# Mutating a nanobody against YcgZ

The target is the two-component-system connector protein YcgZ from Erwiniaceae.

Target sequence: MRNNTAGNPEAVNSSVTRLIMTSTPTQQETLGEIVVEILSAGKTLNRKSLCMSLLARADRASSAEVEQHYQKLIGLLLR

Starting nanobody, numbered sequentially along the chain: DVQLVESGGGLVQPGGSLRLSCAASESLSDILYVAWYRQGPGEQRELVAVIMLDDGTNYADSVKGRFTISRDNAKNMVYLLMSNLRPEDTAVYYCNRNRRGPWGQGTQVTVSS

Backbone model:
């Protein structure tokens, strides 16, 4: 039984990721995720769409730290 | 630290208009964005409209084309002009600058014949 011969890369990758990553995402990682998300949805990439995506994430944030991370990015975009 | 106080709600007939006001206790130029939310009976609070420091605006699909958010920095006021109101717009409306609170009392809008 191959047990899921497609493997279980998520289990292995999750263990390695846990050992390497110990902090919240960087501003670059978050912006990169959002840019890809906007373009993949076929939306126009601009300051408005970036800020709206960040605001939606801040609105759903599970903690004040995560909310502040998104709000700082909005602040950078609105300088 | 910044307080936002809602007003202007009331009873209005379908198709009518109403302007909500949001008074800020400090300069709006110090506030990154202000958003209007609403909560209907038995529903979760939902984002309706937002205006940002650079005057950028955005709207929920359900209100786009009928609602207009604006601000007056001289008066420290943010407004929500609601036009062509429908019964489903009935809710308590709140303005805030983040979802985590604190929330004001809100202002009730009731659309009924």
């Amino acid at each position: 039984m191959r047990n899921n011969t497609a493997g279980n890369p998520e289990a292995v990758n999750s263990s390695v990721t846990r050992l390497i990553m110990t902090s919240t995402p960087t501003q670059q990682e978050t912006l990169g995720e959002i840019v890809v998300e906007i373009l993949s949805a076929g939306k126009t990439l601009n300051r408005k769409s970036l800020c709206m995506s960040l605001l939606a994430r801040a609105d759903r944030a599970s903690s004040a730290e995560v909310e502040q991370h998104y709000q700082k990015l909005i602040g950078l975009l609105l300088r | 630290d910044v307080q936002l106080v809602e007003s202007g709600g009331g009873l209005v007939q379908p198709g009518g208009s109403l302007r909500l006001s949001c008074a800020a206790s400090e300069s709006l130029s110090d506030i990154l964005y202000v958003a209007w939310y609403r909560q209907g009976p038995g529903e979760q609070r939902e984002l309706v409209a937002v205006i940002m420091l650079d005057d950028g605006t955005n709207y929920a699909d359900s209100v786009k084309g009928r609602f207009t958010i604006s601000r007056d920095n001289a008066k420290n006021m943010v407004y929500l002009l609601m036009s062509n109101l429908r019964p489903e717009d009935t809710a308590v409306y709140y303005c805030n600058r983040n979802r985590r609170g604190p929330w004001g009392q809100g202002t009730q809008v009731t659309v009924s014949s």

All structures and binding effects described here are computed, and none is measured.

## Trial 1: Y33Q+V50T

If Y33Q+V50T is made, the binder is predicted to bind worse. In the starting design, binder Tyr33 rests against target Leu55 and Ile74 and hydrogen-bonds to Gln71, while binder Val50 touches target Met52 and Leu55. The variant cannot be placed reliably, but two more polar side chains plausibly suit this hydrophobic patch less well. The starting design remains the parent sequence, on which the next trial builds.

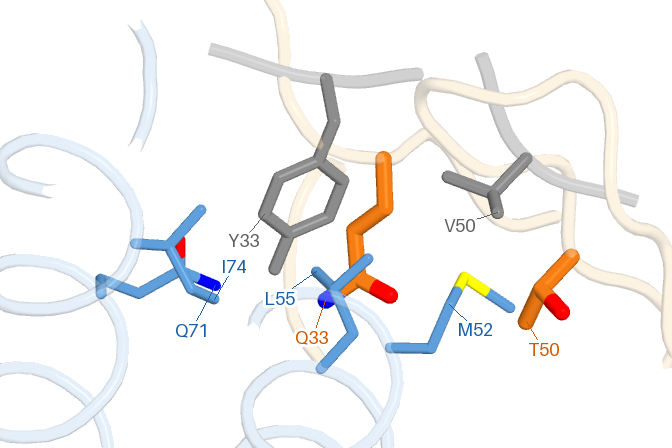
Y33Q+V50T beside target Met52, Leu55, Gln71 and Ile74, with old side chains gray, new ones orange and target residues blue. These views use one predicted model apiece and draw its polar contacts as dashes; some don't hold up in repeat predictions, and the text doesn't count them.

## Trial 2: D54R+R100K

Once D54R+R100K is introduced, the modelled binder holds the target more loosely. Two salt bridges are at stake: binder Asp54 with target Arg47, and binder Arg100 with target Glu67. Arginine at 54 may repel Arg47, and lysine at 100 keeps the charge but offers fewer hydrogen bonds. No dependable structure emerges to test either idea, and both mutations are dropped.

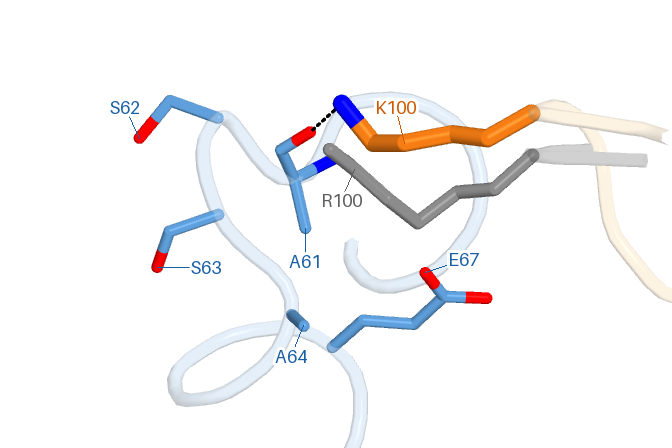
R100K beside target Ala61, Ser62, Ser63, Ala64 and Glu67.

## Trial 3: R99D

The R99D variant is expected to lose affinity. Binder Arg99, in CDR3, forms a salt bridge with target Asp59. The variant's binding geometry is uncertain, but aspartate probably turns that attraction into repulsion. Arg99 stays.

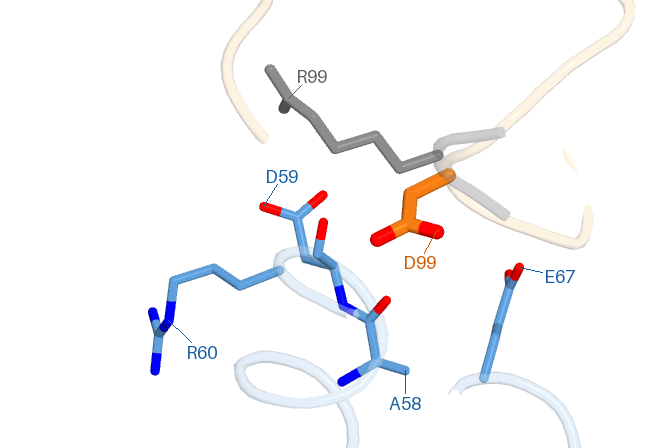
R99D beside target Ala58, Asp59, Arg60 and Glu67.

## Trial 4: N58Y

Carrying N58Y, the binder forms a far stronger predicted interaction than the parent sequence does. In CDR2, Asn58 lies against target Lys48 and Met52, whereas Tyr58 covers target Met52 and Leu55. An aromatic ring likely buries these hydrophobic side chains better than a small amide can. Elsewhere, binder Asn98 gains a hydrogen bond to target Gln71, although binder Tyr33, Val50 and Met52 lose some packing. N58Y joins the parent sequence.

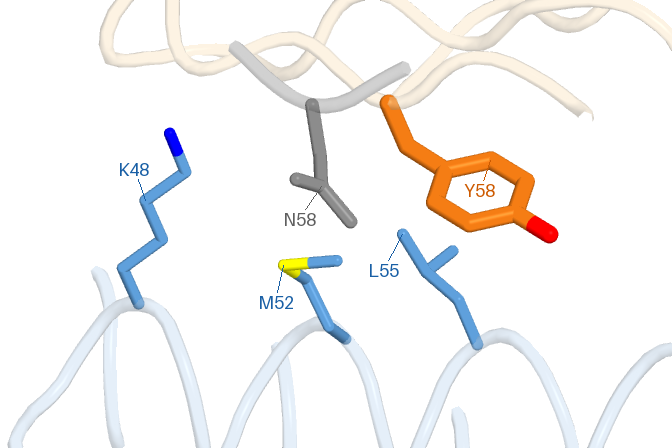
N58Y beside target Lys48, Met52 and Leu55.

## Trial 5: G56M+T57I

If G56M+T57I is made, the binder is predicted to bind better. Binder Gly56 has no lasting contact, but Met56 reaches target Lys48, Cys51 and Met52. Position 57 only grazes Lys48 with either side chain, so the added methionine is the likelier contributor, though neither mutation is tested alone. Binder Asp54 also regains its salt bridge to target Arg47. Both mutations are carried forward.

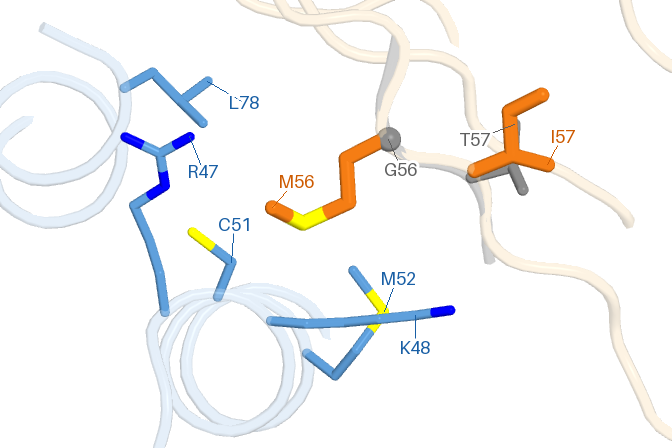
G56M+T57I beside target Arg47, Lys48, Cys51, Met52 and Leu78.

## Trial 6: L32F+M56L

Once L32F+M56L is introduced, predicted binding becomes far looser. Leu32, in CDR1, touches target Gln71, Ile74, Gly75 and Leu78, while Phe32 keeps only Gly75. Binder Leu56 retains target Lys48 but misses Cys51 and Met52. Both replacements are hydrophobic, so shape seems to matter: the ring may fit poorly, and leucine lacks methionine's reach. Neither is kept.

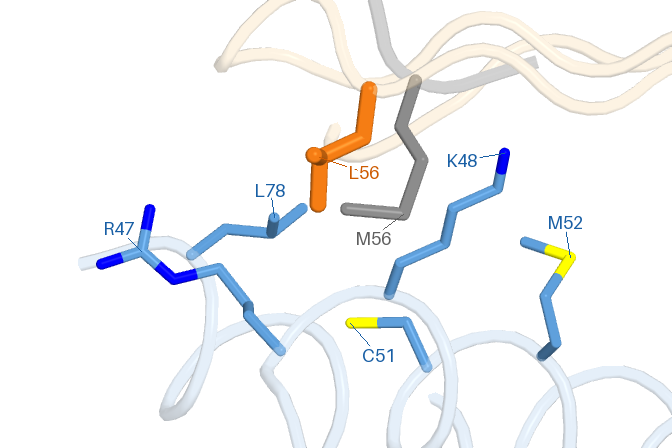
M56L beside target Arg47, Lys48, Cys51, Met52 and Leu78.

## Trial 7: Y33R+Y58F

The Y33R+Y58F variant shows a large loss of computed affinity and yields no trustworthy model of the complex. Y58F only removes a hydroxyl from the ring covering target Met52 and Leu55. Y33R looks more disruptive, putting a charge where tyrosine lies on target Leu55 and Gln71, but the two effects cannot be separated. Both tyrosines stay.

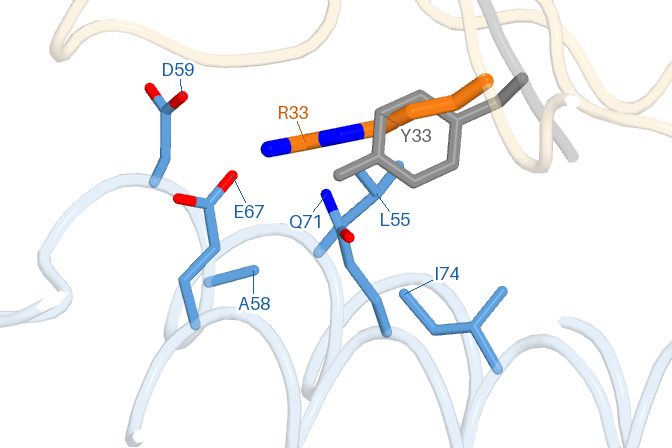
Y33R beside target Leu55, Asp59, Glu67, Gln71 and Ile74.

## Trial 8: V50I+L53D

Carrying V50I+L53D, the binder forms a far weaker predicted interaction. Binder Val50 sits against target Leu55, and binder Leu53 just brushes target Leu78. Isoleucine might crowd the first site, and aspartate might be costly near a nonpolar surface. These are guesses, since the variant has no reliable placement. The parent sequence is unchanged.

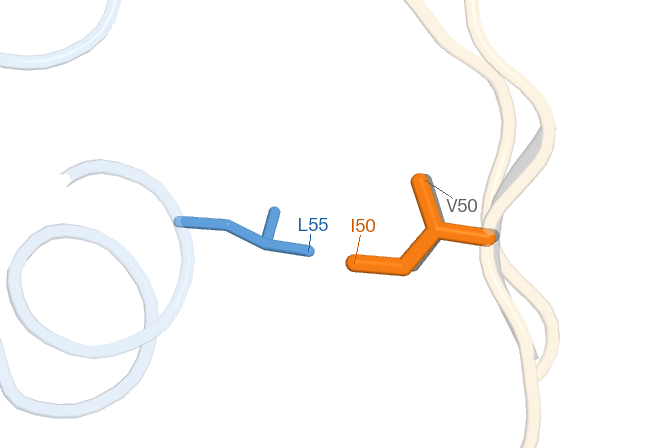
V50I, laid onto the pose of the parent sequence, beside target Leu55.

## Trial 9: N98S

If N98S is made, the binder is expected to bind about equally well. Binder Asn98 hydrogen-bonds to target Gln71, and Ser98 bonds to target Glu67 instead, with small contact changes at the neighbouring binder Arg99 and Arg100. One polar contact apparently substitutes for another. Asn98 is retained.

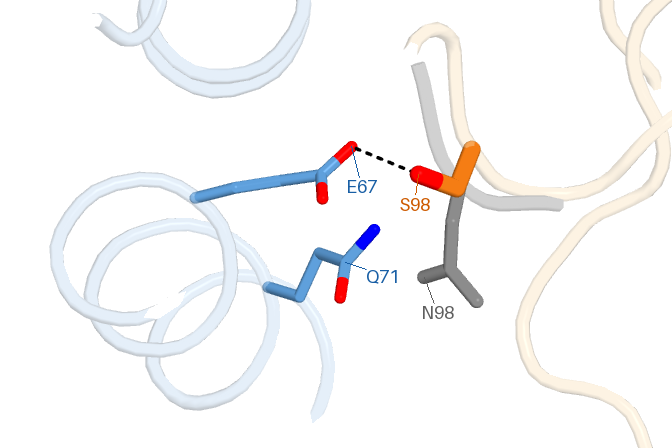
N98S beside target Glu67 and Gln71.

## Trial 10: D54E+R97S

Once D54E+R97S is introduced, the modelled binder holds far more loosely. Binder Glu54 preserves the salt bridge to target Arg47, but Ser97 loses the backbone hydrogen bond that Arg97 makes to target Gln71. Binder Leu32 and Tyr33 also stop packing against Gln71. Arg97 may help shape CDR3, although new hydrogen bonds appear elsewhere and the contacts do not fully explain so large a loss. Both mutations are dropped.

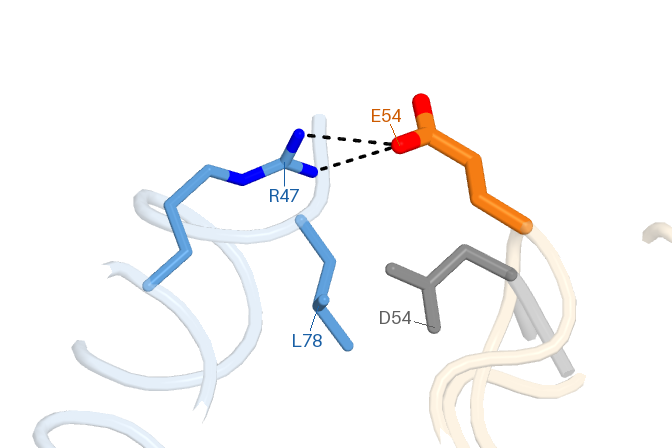
D54E beside target Arg47 and Leu78.

## Trial 11: L32Y

The L32Y variant is predicted to lose much of its affinity. Binder Tyr32 still meets target Gln71 and Gly75 but gives up leucine's contacts with Ile74 and Leu78. This single mutation echoes Phe32 in trial 6, suggesting that a compact, branched side chain fits around Gly75 better than a flat ring. Leu32 stays.

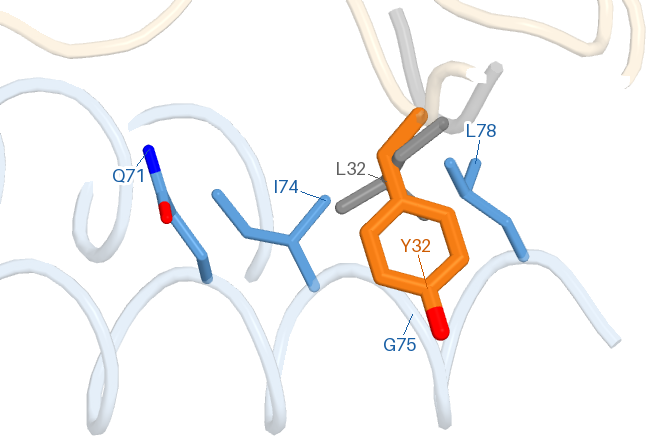
L32Y beside target Gln71, Ile74, Gly75 and Leu78.

## Trial 12: Y33L+R99F

Carrying Y33L+R99F, the binder roughly matches the parent sequence in predicted binding. Leu33 loses tyrosine's packing against target Leu55 and its hydrogen bond to Gln71. Binder Phe99 gives up the salt bridge to target Asp59 but spreads across Leu55, Ala58, Asp59, Glu67 and Gln71. The new ring may compensate for the one removed, as they cover overlapping surface. The pair is not carried forward.

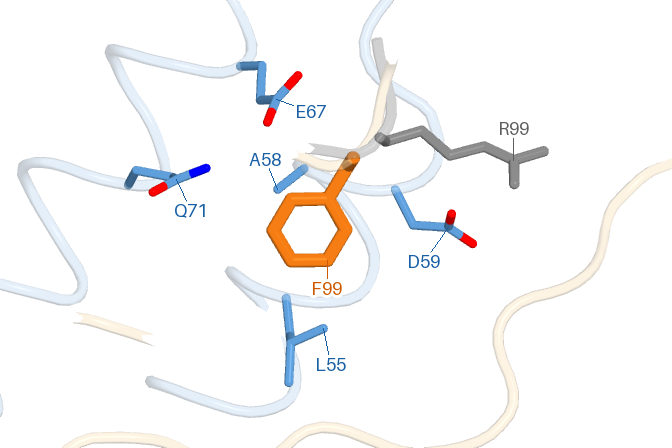
R99F beside target Leu55, Ala58, Asp59, Glu67 and Gln71.

## Trial 13: M52T+Y58E

If M52T+Y58E is made, the binder is predicted to bind worse. Binder Met52 spans target Cys51, Leu55, Ile74 and Leu78, while the shorter threonine reaches only Leu78. Binder Glu58 gains a salt bridge to target Lys48 but loses tyrosine's contact with Leu55. The charge pair seemingly cannot repay the lost hydrophobic packing, and the parent sequence stands.

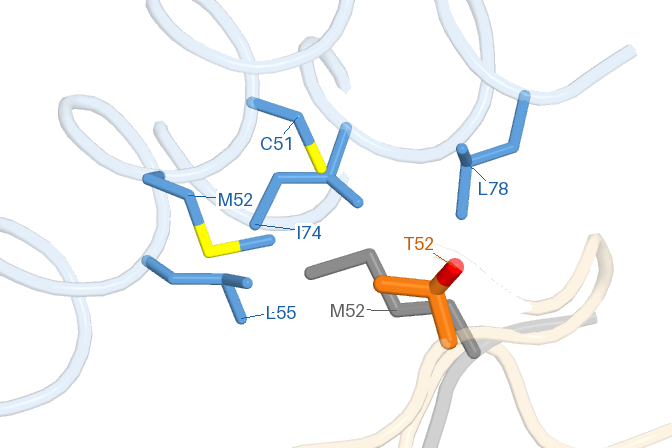
M52T beside target Cys51, Met52, Leu55, Ile74 and Leu78.

## Trial 14: M52F+D54N

Once M52F+D54N is introduced, the modelled binder holds the target more tightly. Binder Phe52 keeps target Cys51, Ile74 and Leu78 and exchanges Leu55 for target Met52. Binder Asn54 gives up the salt bridge to target Arg47, while Tyr37 in the binder's framework gains packing and a hydrogen bond with target Asp59. The ring plausibly fills the hydrophobic patch well enough to outweigh the lost bridge, though neither mutation is isolated. Both enter the parent sequence.

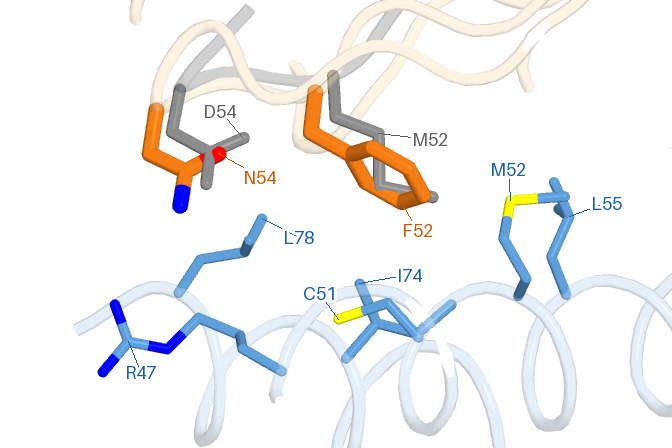
M52F+D54N beside target Arg47, Cys51, Met52, Leu55, Ile74 and Leu78.

## Trial 15: N54I+Y58R

The N54I+Y58R variant is expected to lose affinity sharply. Binder Ile54 settles against target Arg47 and Leu78, which asparagine only skims. Binder Arg58 keeps target Met52 but loses tyrosine's contact with Lys48. Removing the ring and bringing a positive charge near that lysine may cost more than any gain at 54. Neither mutation is kept.

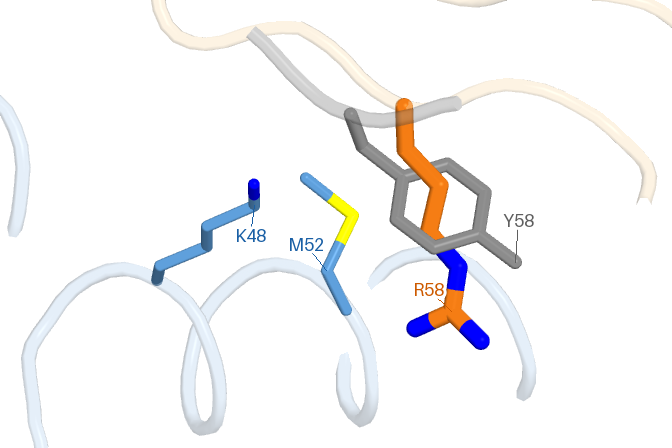
Y58R beside target Lys48 and Met52.

## Trial 16: L32R+Y33H

Carrying L32R+Y33H, the binder forms a far weaker computed interaction. Arg32 adds a hydrogen bond to the backbone of target Gln71 but leaves Leu78. Binder His33 keeps target Leu55 while losing Ile74 and the hydrogen bond to Gln71. Backbone hydrogen bonds from binder Arg97 and Arg99 also disappear, suggesting that these CDR1 changes unsettle CDR3. The parent sequence stays.

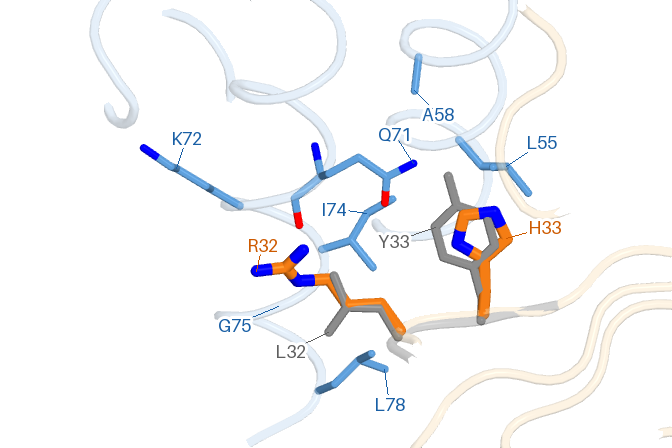
L32R+Y33H beside target Leu55, Gln71, Ile74, Gly75 and Leu78.

## Trial 17: F52V+R100L

If F52V+R100L is made, the binder is predicted to bind far worse. Of the residues that binder Phe52 touches, valine reaches only target Leu78. Binder Leu100 touches only target Ser63, losing arginine's hydrogen bonds to the backbone of Ala61 and Ser62 and its contacts with Glu67. Either loss could account for the drop, and both mutations are discarded.

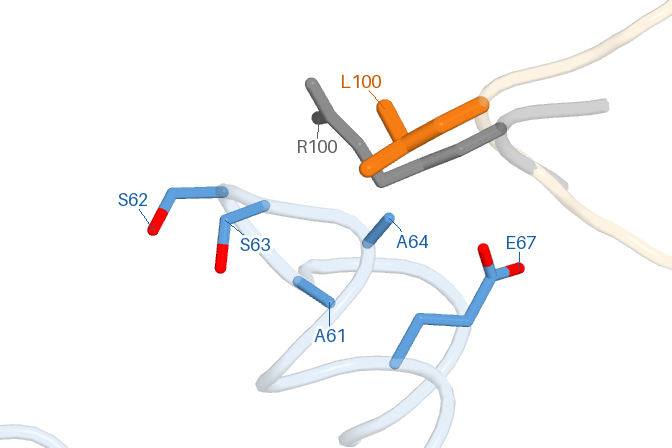
R100L beside target Ala61, Ser62, Ser63, Ala64 and Glu67.

## The resulting design: M52F+D54N+G56M+T57I+N58Y

The best design combines the mutations of trials 4, 5 and 14. It is predicted to bind far better than the starting nanobody, and its interface is modelled with confidence.

Final sequence: DVQLVESGGGLVQPGGSLRLSCAASESLSDILYVAWYRQGPGEQRELVAVIFLNDMIYYADSVKGRFTISRDNAKNMVYLLMSNLRPEDTAVYYCNRNRRGPWGQGTQVTVSS

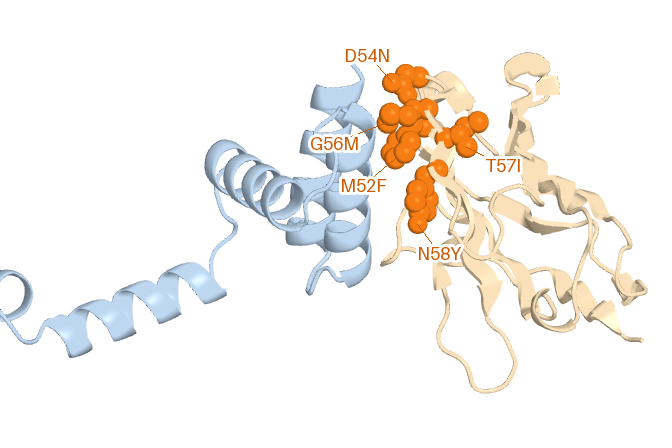
The whole final complex, with the target pale blue, the binder pale orange and side chains that differ from the start as orange spheres.

## What YcgZ wants from a binder

The predictions favor broad hydrophobic coverage of the target's helical surface at Cys51, Met52, Leu55, Ile74 and Leu78. The binder's CDR2 supplies much of it, with valine at 50, aromatic rings at 52 and 58, and a long, flexible methionine at 56. A salt bridge from binder position 54 to target Arg47 appears dispensable, at least alongside Phe52.

In CDR1, they favor leucine at 32, fitted around target Gly75, and tyrosine at 33, which combines packing with a hydrogen bond to target Gln71.

Polar contacts complete the modelled interface. Binder Tyr37 and Arg99 meet target Asp59, and binder Asn98 and the backbone of Arg97 bond to target Gln71. Binder Arg100 engages target Glu67 and the loop from Ala61 to Ser63. Serine is tolerated at 98, as is phenylalanine at 99 when paired with Leu33.

Single mutations argue against tyrosine at binder position 32 and aspartate at 99. Paired mutations, where blame is less certain, argue against small side chains at 52, charges at 58, glutamine, histidine or arginine at 33, and replacing Val50, Met56, Arg97 or Arg100. Overall, the predictions favor preserving well-fitted hydrophobic packing over trading it for an extra salt bridge or hydrogen bond.